Designing a minibinder against polyhydroxyalkanoic acid synthase

The target is polyhydroxyalkanoic acid synthase from Corallincola, or possibly one domain of it: MAAILLVRAHDLGHDKVRELSEKVADKLAEKYGIEWQWQEELLIFTHDGGADGHLRPTEHQLEISIKLGFMLSLFKDSIETSINEQLDRLLS

The starting design is an 85-residue minibinder: MNKLAEAYVEFFKNATGEQVYKLIDLMEKLLKEHPDLGKPPERKKDGTIILVIDNPKLDFYARVIVKGDYAYVDVNGTKFRVPLN

This is the structural model for those sequences.
């Protein structure tokens, strides 16, 4: 099955990187129906069709790790492109 | 050797009718946003449903035709039918 692993640097600070994290997650929810919620410092991703993962914002990095089941693996490139486009826009 | 195609074949071979219909509904939602992978399923007046997914980048093709008591499945040339009842 497919996986997405992305790491990006940032200098936004804690509050701004959490806001950015929510914007990325909202795009994924809008386009793919991927659900999300905060669990302490991790933004957790889930999907009934077979996805789970997290977004980990730290002081200087944003890590995204998503494991895709067989249904969403068909859309791996689209999902990864959407994440990268949002990160490019928001971290300019 | 295509593991994604193998996973879809395994799913359909073990699926109930309810699970087949749920997959079709999920694919309809996803394909509306991703027309490069295929069109949303066609739903005919007689109850026939036709789903086609063609992703050449992944070497993946699937056609699922729901008609009467069966779903007729073709995933990368592996053809079989699934009872829906």

Every structure and binding outcome here is a computer prediction, not a measurement.

The first step is M27->L, in the binder's second helix, and the predicted effect is neutral. Leucine lies against the target's M71 and F75 just as methionine does, so these similarly sized hydrophobic side chains seem interchangeable here. Nearby, binder L23 picks up target F70, while binder F11 loses target M71. The starting design remains the parent, the best design so far, on which each step is built.

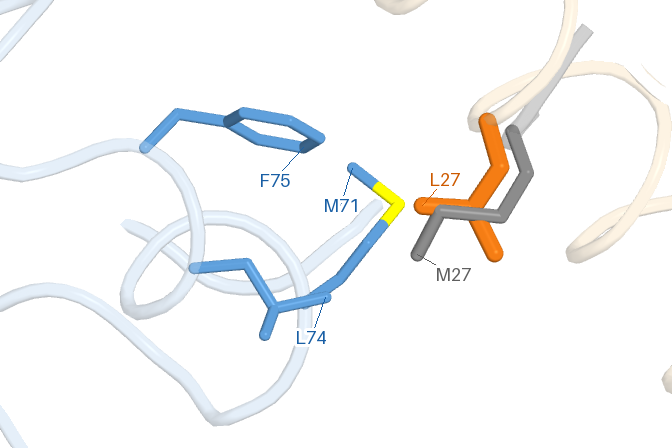
M27->L beside target M71, L74 and F75, with the old side chain gray, the new one orange and target residues blue. In every panel, a dashed line is a polar contact in that particular model; the text follows the consensus of the predictions, so the two can differ.

Next comes M27->L + E33->I, both in the second helix, with a positive predicted effect. Since M27->L alone is neutral, the gain points to position 33. The contacts don't explain it, as glutamate and isoleucine both only graze the target's K31. Both mutations carry forward into the new parent.

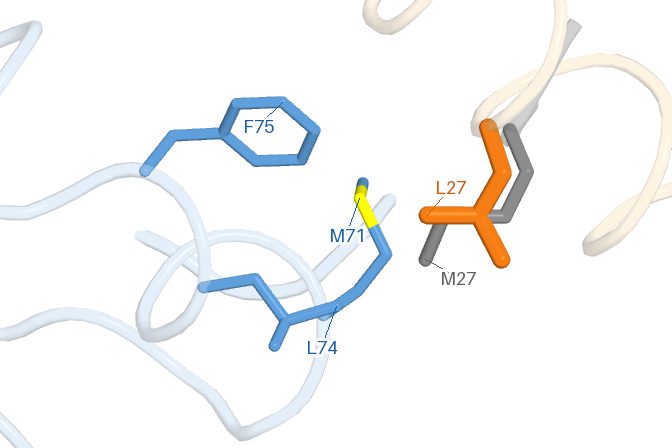
M27->L from this pair, with target M71, L74 and F75.

For L23->F + I53->A, the predicted effect is negative. Phenylalanine in the second helix keeps leucine's contacts with target F70 and M71, though binder L27 loses its own contact with M71. On the second strand, alanine hardly reaches target L74, where isoleucine rests in the parent. Crowding at one site or a gap at the other could be responsible.

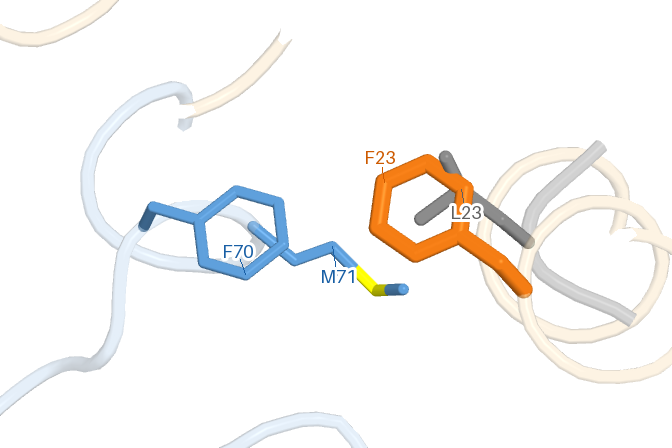
L23->F next to target F70 and M71.

L23->D + L27->Y has a strongly negative predicted effect. In the parent, these leucines together cover target F70, M71 and F75. The variant has no reliable modelled position on the target, so its contacts are unknown. Burying a charged aspartate against such an oily surface is usually costly, and tyrosine may also be too large.

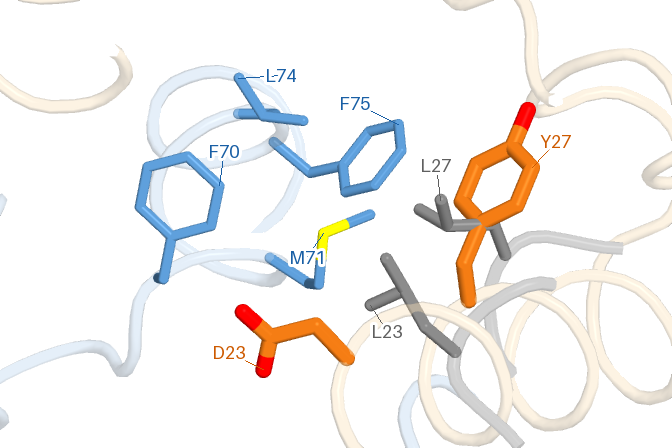
L23->D and L27->Y with target F70, M71, L74 and F75.

With L26->K + F60->D, the predicted effect is also strongly negative. Binder L26, in the second helix, normally touches target M71, and binder F60, on the third strand, touches target L74. Both hydrophobic side chains become charged, which plausibly explains why no convincing complex emerges, but the blame cannot be divided between them.

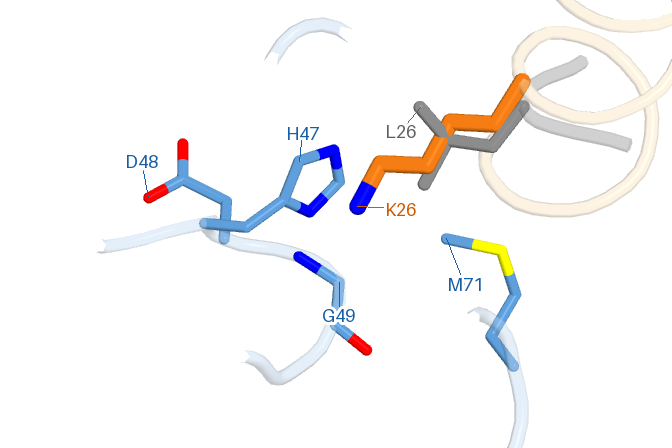
L26->K, overlaid on the parent's pose, with target H47, D48, G49 and M71.

The single mutation I53->M produces a large negative predicted effect. Methionine still meets target L74, and binder I33 and H34 even gain packing against target K31 and S78, respectively, so the contacts offer no clear cause. Perhaps the stiffer, branched isoleucine, a natural fit for a strand, supports this part of the binder better.

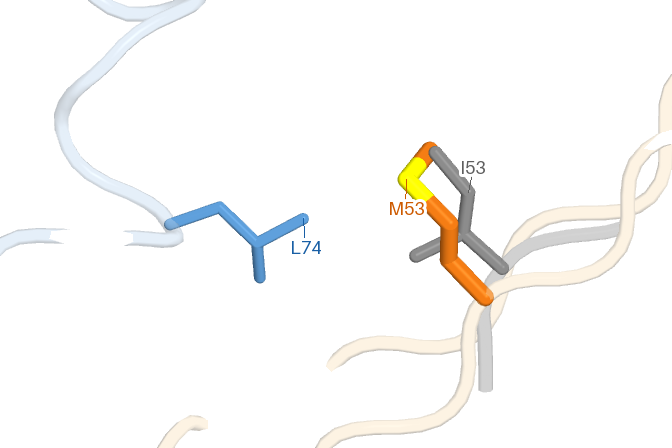
I53->M beside target L74.

Pairing A7->F + F60->M is strongly negative in the prediction. The parent's A7, in the first helix, sits against target F70, and its F60 against target L74. The variant cannot be placed with confidence. A large ring may crowd the first site, or methionine may be a poor substitute for the ring at the second.

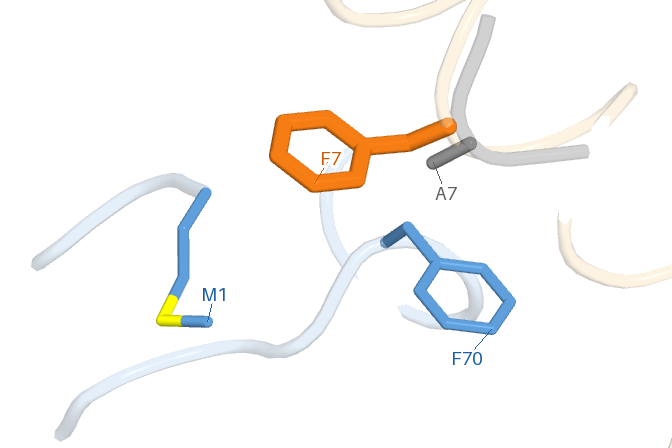
A7->F with target M1 and F70.

The predicted effect of A7->E + L23->A is positive. Glutamate keeps the contact with target F70, presumably through the nonpolar stem of its side chain, while alanine at 23 gives up F70 but retains target M71. Binder Y8 gains a hydrogen bond to the backbone of M71, binder F11 regains contact with that methionine, and binder L26 reaches target G49. A smaller residue at 23 may let its neighbours settle closer, although neither mutation is tested alone. This becomes the parent.

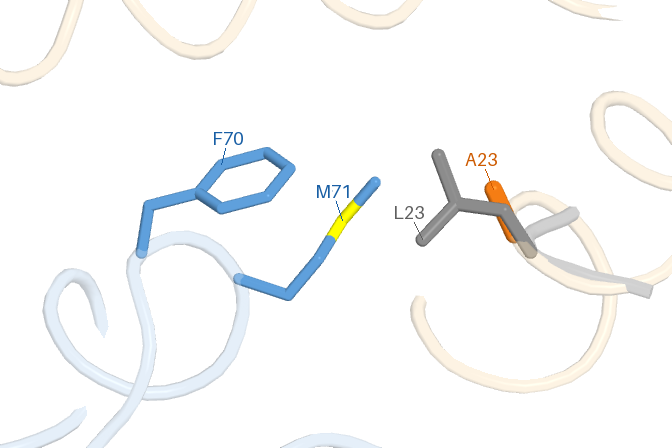
L23->A next to target F70 and M71.

H34->K + F60->K gives a strongly negative predicted effect. In the parent, the loop residue H34 hydrogen bonds to target Y32 and nestles among Y32, F75 and S78, while binder F60 meets target L74. No dependable bound arrangement is found with the lysines. Flexible, charged chains probably replace rings poorly at one or both sites.

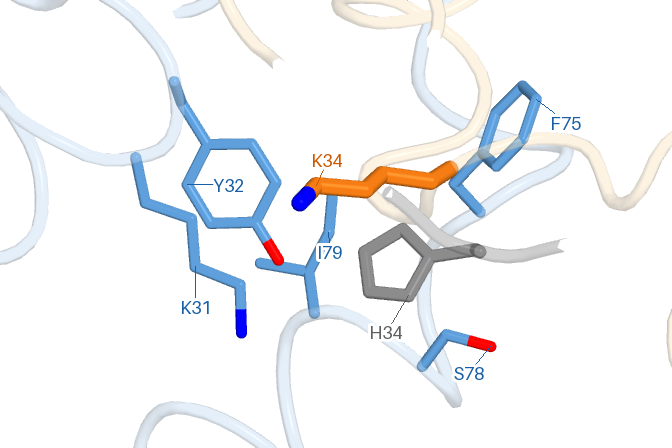
H34->K, overlaid on the parent's pose, with target K31, Y32, F75, S78 and I79.

E7->A + I33->E restores two starting residues, and the predicted effect is strongly negative. Alanine still touches target F70. However, the parent's I33 now lies against target K31 and Y32, whereas glutamate only brushes K31. The hydrogen bonds from binder Y8 to the target M71 backbone and from binder H34 to target Y32 also disappear. At least one of E7 and I33 appears to matter in this parent.

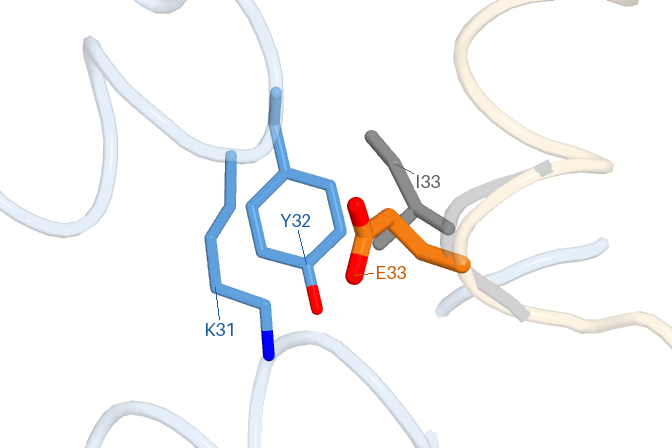
I33->E beside target K31 and Y32.

For L37->F + N55->I, the prediction is strongly negative. Phenylalanine at loop position 37 keeps the contact with target F75. On the second strand, isoleucine touches target L74, but its side chain cannot make asparagine's hydrogen bond to that residue's backbone. Binder L31 also loses target F75, and binder H34 loses its packing against target Y32. Either the missing bond or a ring that displaces its neighbours could account for the drop.

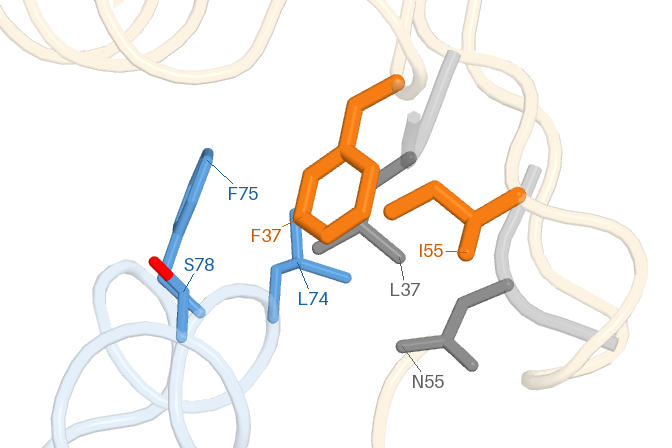
L37->F and N55->I with target L74, F75 and S78.

A large negative predicted effect follows H34->M + F60->V. Methionine stays against target F75 and S78 but loses histidine's hydrogen bond and packing with target Y32. Valine still reaches target L74, with less surface to offer than phenylalanine, and binder L27 loses target M71. Hydrophobic character alone seems insufficient at one or both positions.

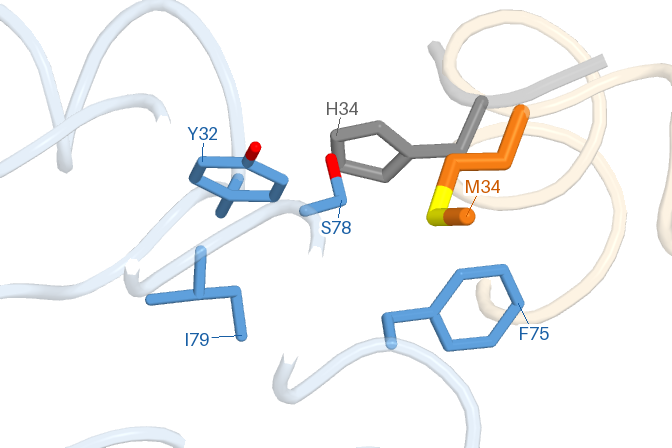
H34->M among target Y32, F75, S78 and I79.

On its own, I33->Y has a strongly negative predicted effect. Tyrosine keeps target K31 and adds a hydrogen bond to the backbone of target E30, but it leaves target Y32. Binder H34 trades its hydrogen bond with Y32 for one with target S78, and binder Y8 loses target L74. The new bonds apparently do not repay the disturbed fit around Y32.

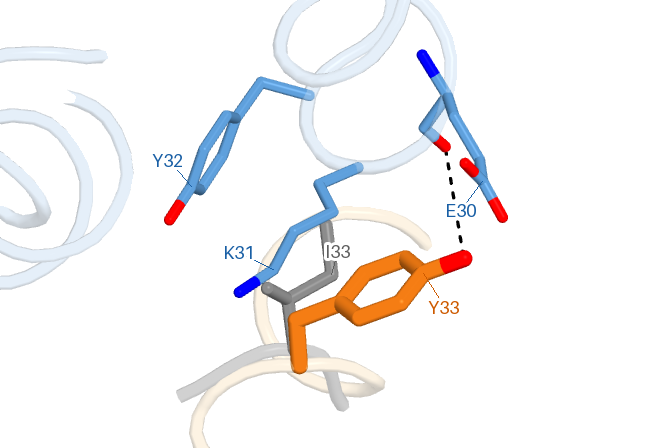
I33->Y with target E30, K31 and Y32.

The step E7->R + I33->K comes out negative in the prediction. Arginine keeps target F70, adds G69, and hydrogen bonds to the target's S73 and L68 backbone. Lysine bonds to the backbone of target E30 but gives up isoleucine's packing against K31 and Y32. Binder L4 and F11 also lose target F70 and M71, respectively. The added polar contacts may be worth less than the lost packing.

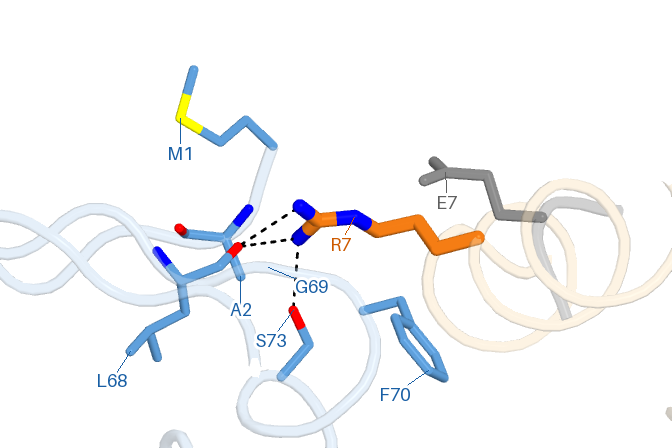
E7->R with target M1, A2, L68, G69, F70 and S73.

Near the start of the first helix, L4->Y has a large negative predicted effect. Leucine touches target F70, S73 and L74, whereas tyrosine keeps S73 and L74 but misses F70. Binder L26 also shifts from target G49 to H47. The long, flat ring probably cannot sit where the compact leucine does.

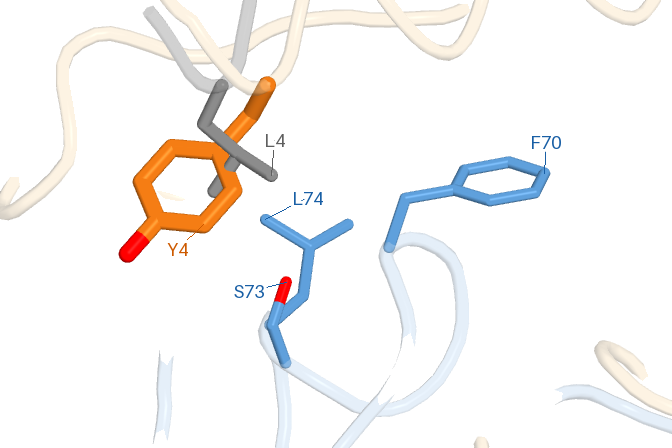
L4->Y beside target F70, S73 and L74.

The predicted effect of F60->L is strongly negative. Phenylalanine reaches target L74, while leucine makes no consistent contact with the target. The losses extend to the first helix, where binder L4 leaves L74 and binder Y8 loses its packing and backbone hydrogen bond with target M71. This mutation isolates position 60 and suggests that its ring also helps hold other interface residues in place.

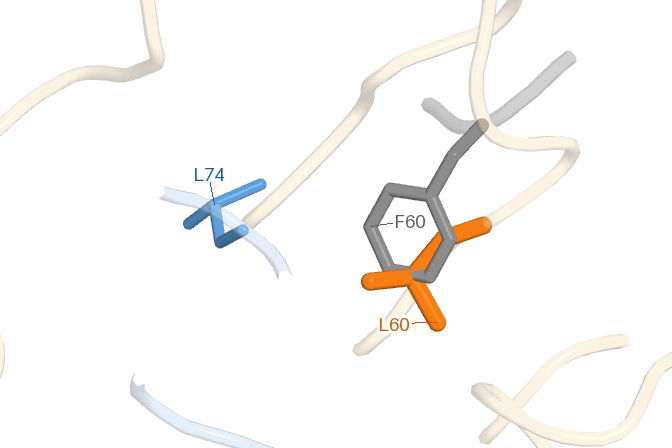
F60->L next to target L74.

With L37->D, the predicted effect is positive. Aspartate preserves leucine's contact with target F75 and adds a hydrogen bond to target S78. Binder L26 gains target L72, although binder H34 loses F75 and binder N55 loses its bond to the target L74 backbone. A serine hydroxyl is a good partner for a short carboxylate, and the loop may leave the charge partly in water. This variant is the new parent.

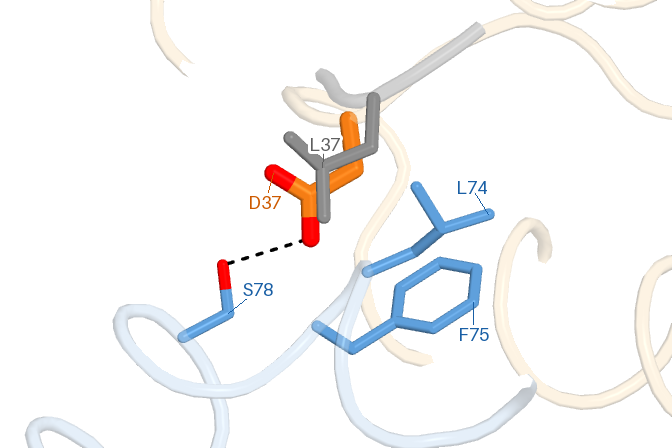
L37->D with target L74, F75 and S78.

I53->Y is strongly negative in its predicted effect. Tyrosine, like isoleucine, touches target L74, and binder Y8 gains a hydrogen bond to the backbone of target F70. Yet binder F11, L26 and I33 lose target M71, L72 and Y32, respectively. Such scattered losses suggest that the extra bulk changes how the whole binder sits.

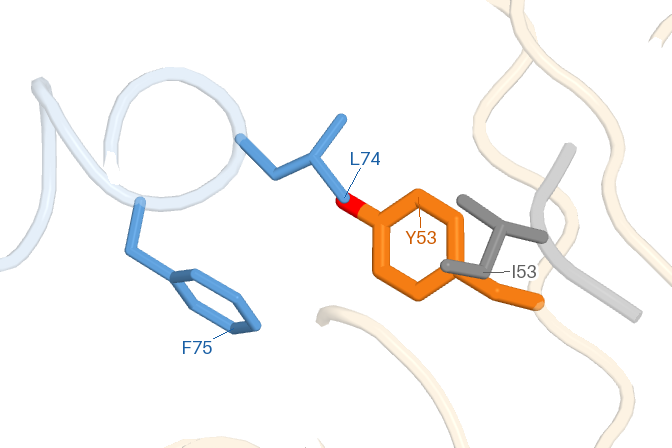
I53->Y beside target L74 and F75.

For L27->W, the predicted effect is strongly negative. Leucine in this parent rests on target F75, while tryptophan contacts target M71 and L74 instead. Binder Y8 again gains a bond to the target F70 backbone. The large indole seems a poor fit for a space that accepts either leucine or methionine.

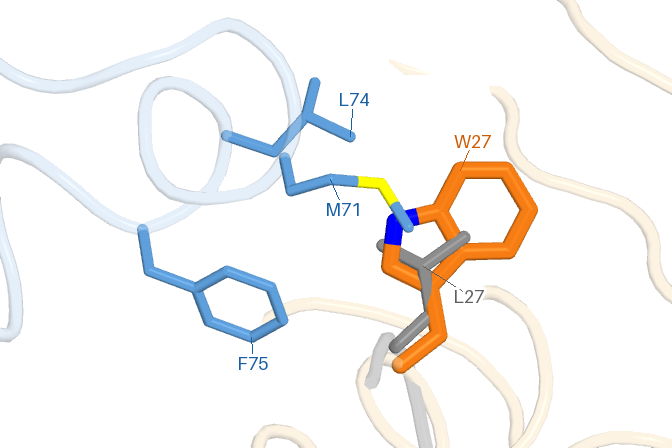
L27->W with target M71, L74 and F75.

The best design overall carries A7->E + L23->A + M27->L + E33->I + L37->D. Its predicted binding is far better than that of the starting design, and its interface is modelled with confidence.

Its sequence is: MNKLAEEYVEFFKNATGEQVYKAIDLLEKLLKIHPDDGKPPERKKDGTIILVIDNPKLDFYARVIVKGDYAYVDVNGTKFRVPLN

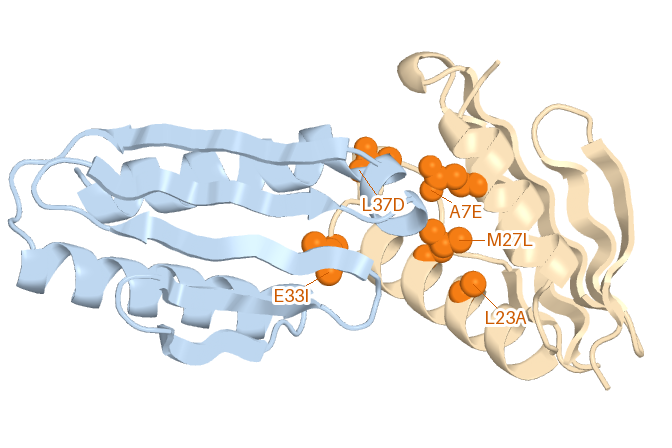
The whole final complex, with the target pale blue, the binder pale orange and side chains that differ from the start as orange spheres.

The predictions favor a closely fitted hydrophobic surface over the target's F70, M71, L74 and F75. On the binder, L4, Y8 and F11 cover F70, and Y8 also hydrogen bonds to the M71 backbone. Binder L4, I53, L58 and F60 surround L74, while L26, L27, L30 and L31 meet the target's M71, L72 and F75. Single mutations support leucine at 4, leucine or methionine at 27, isoleucine at 53 and phenylalanine at 60. Binder positions 8, 11, 30, 31 and 58 are never varied, so their roles rest on modelled contacts alone.

Around that patch, the predictions favor isoleucine at 33 against target K31 and Y32, and aspartate at 37 bonding to target S78. Glutamate at 7 and alanine at 23 are favored as a pair. Histidine at 34, bonded to target Y32, looks worth keeping, though it is only ever replaced alongside F60.

The changes to avoid are large aromatics at binder positions 4, 27, 33 and 53 and, on the weaker evidence of paired mutations, charges at 23, 26 and 60. Even mild hydrophobic swaps at 53 and 60 are predicted to be costly. Extra hydrogen bonds are no guarantee of better predicted binding, particularly when they come at the expense of packing against target Y32 or the central hydrophobic patch.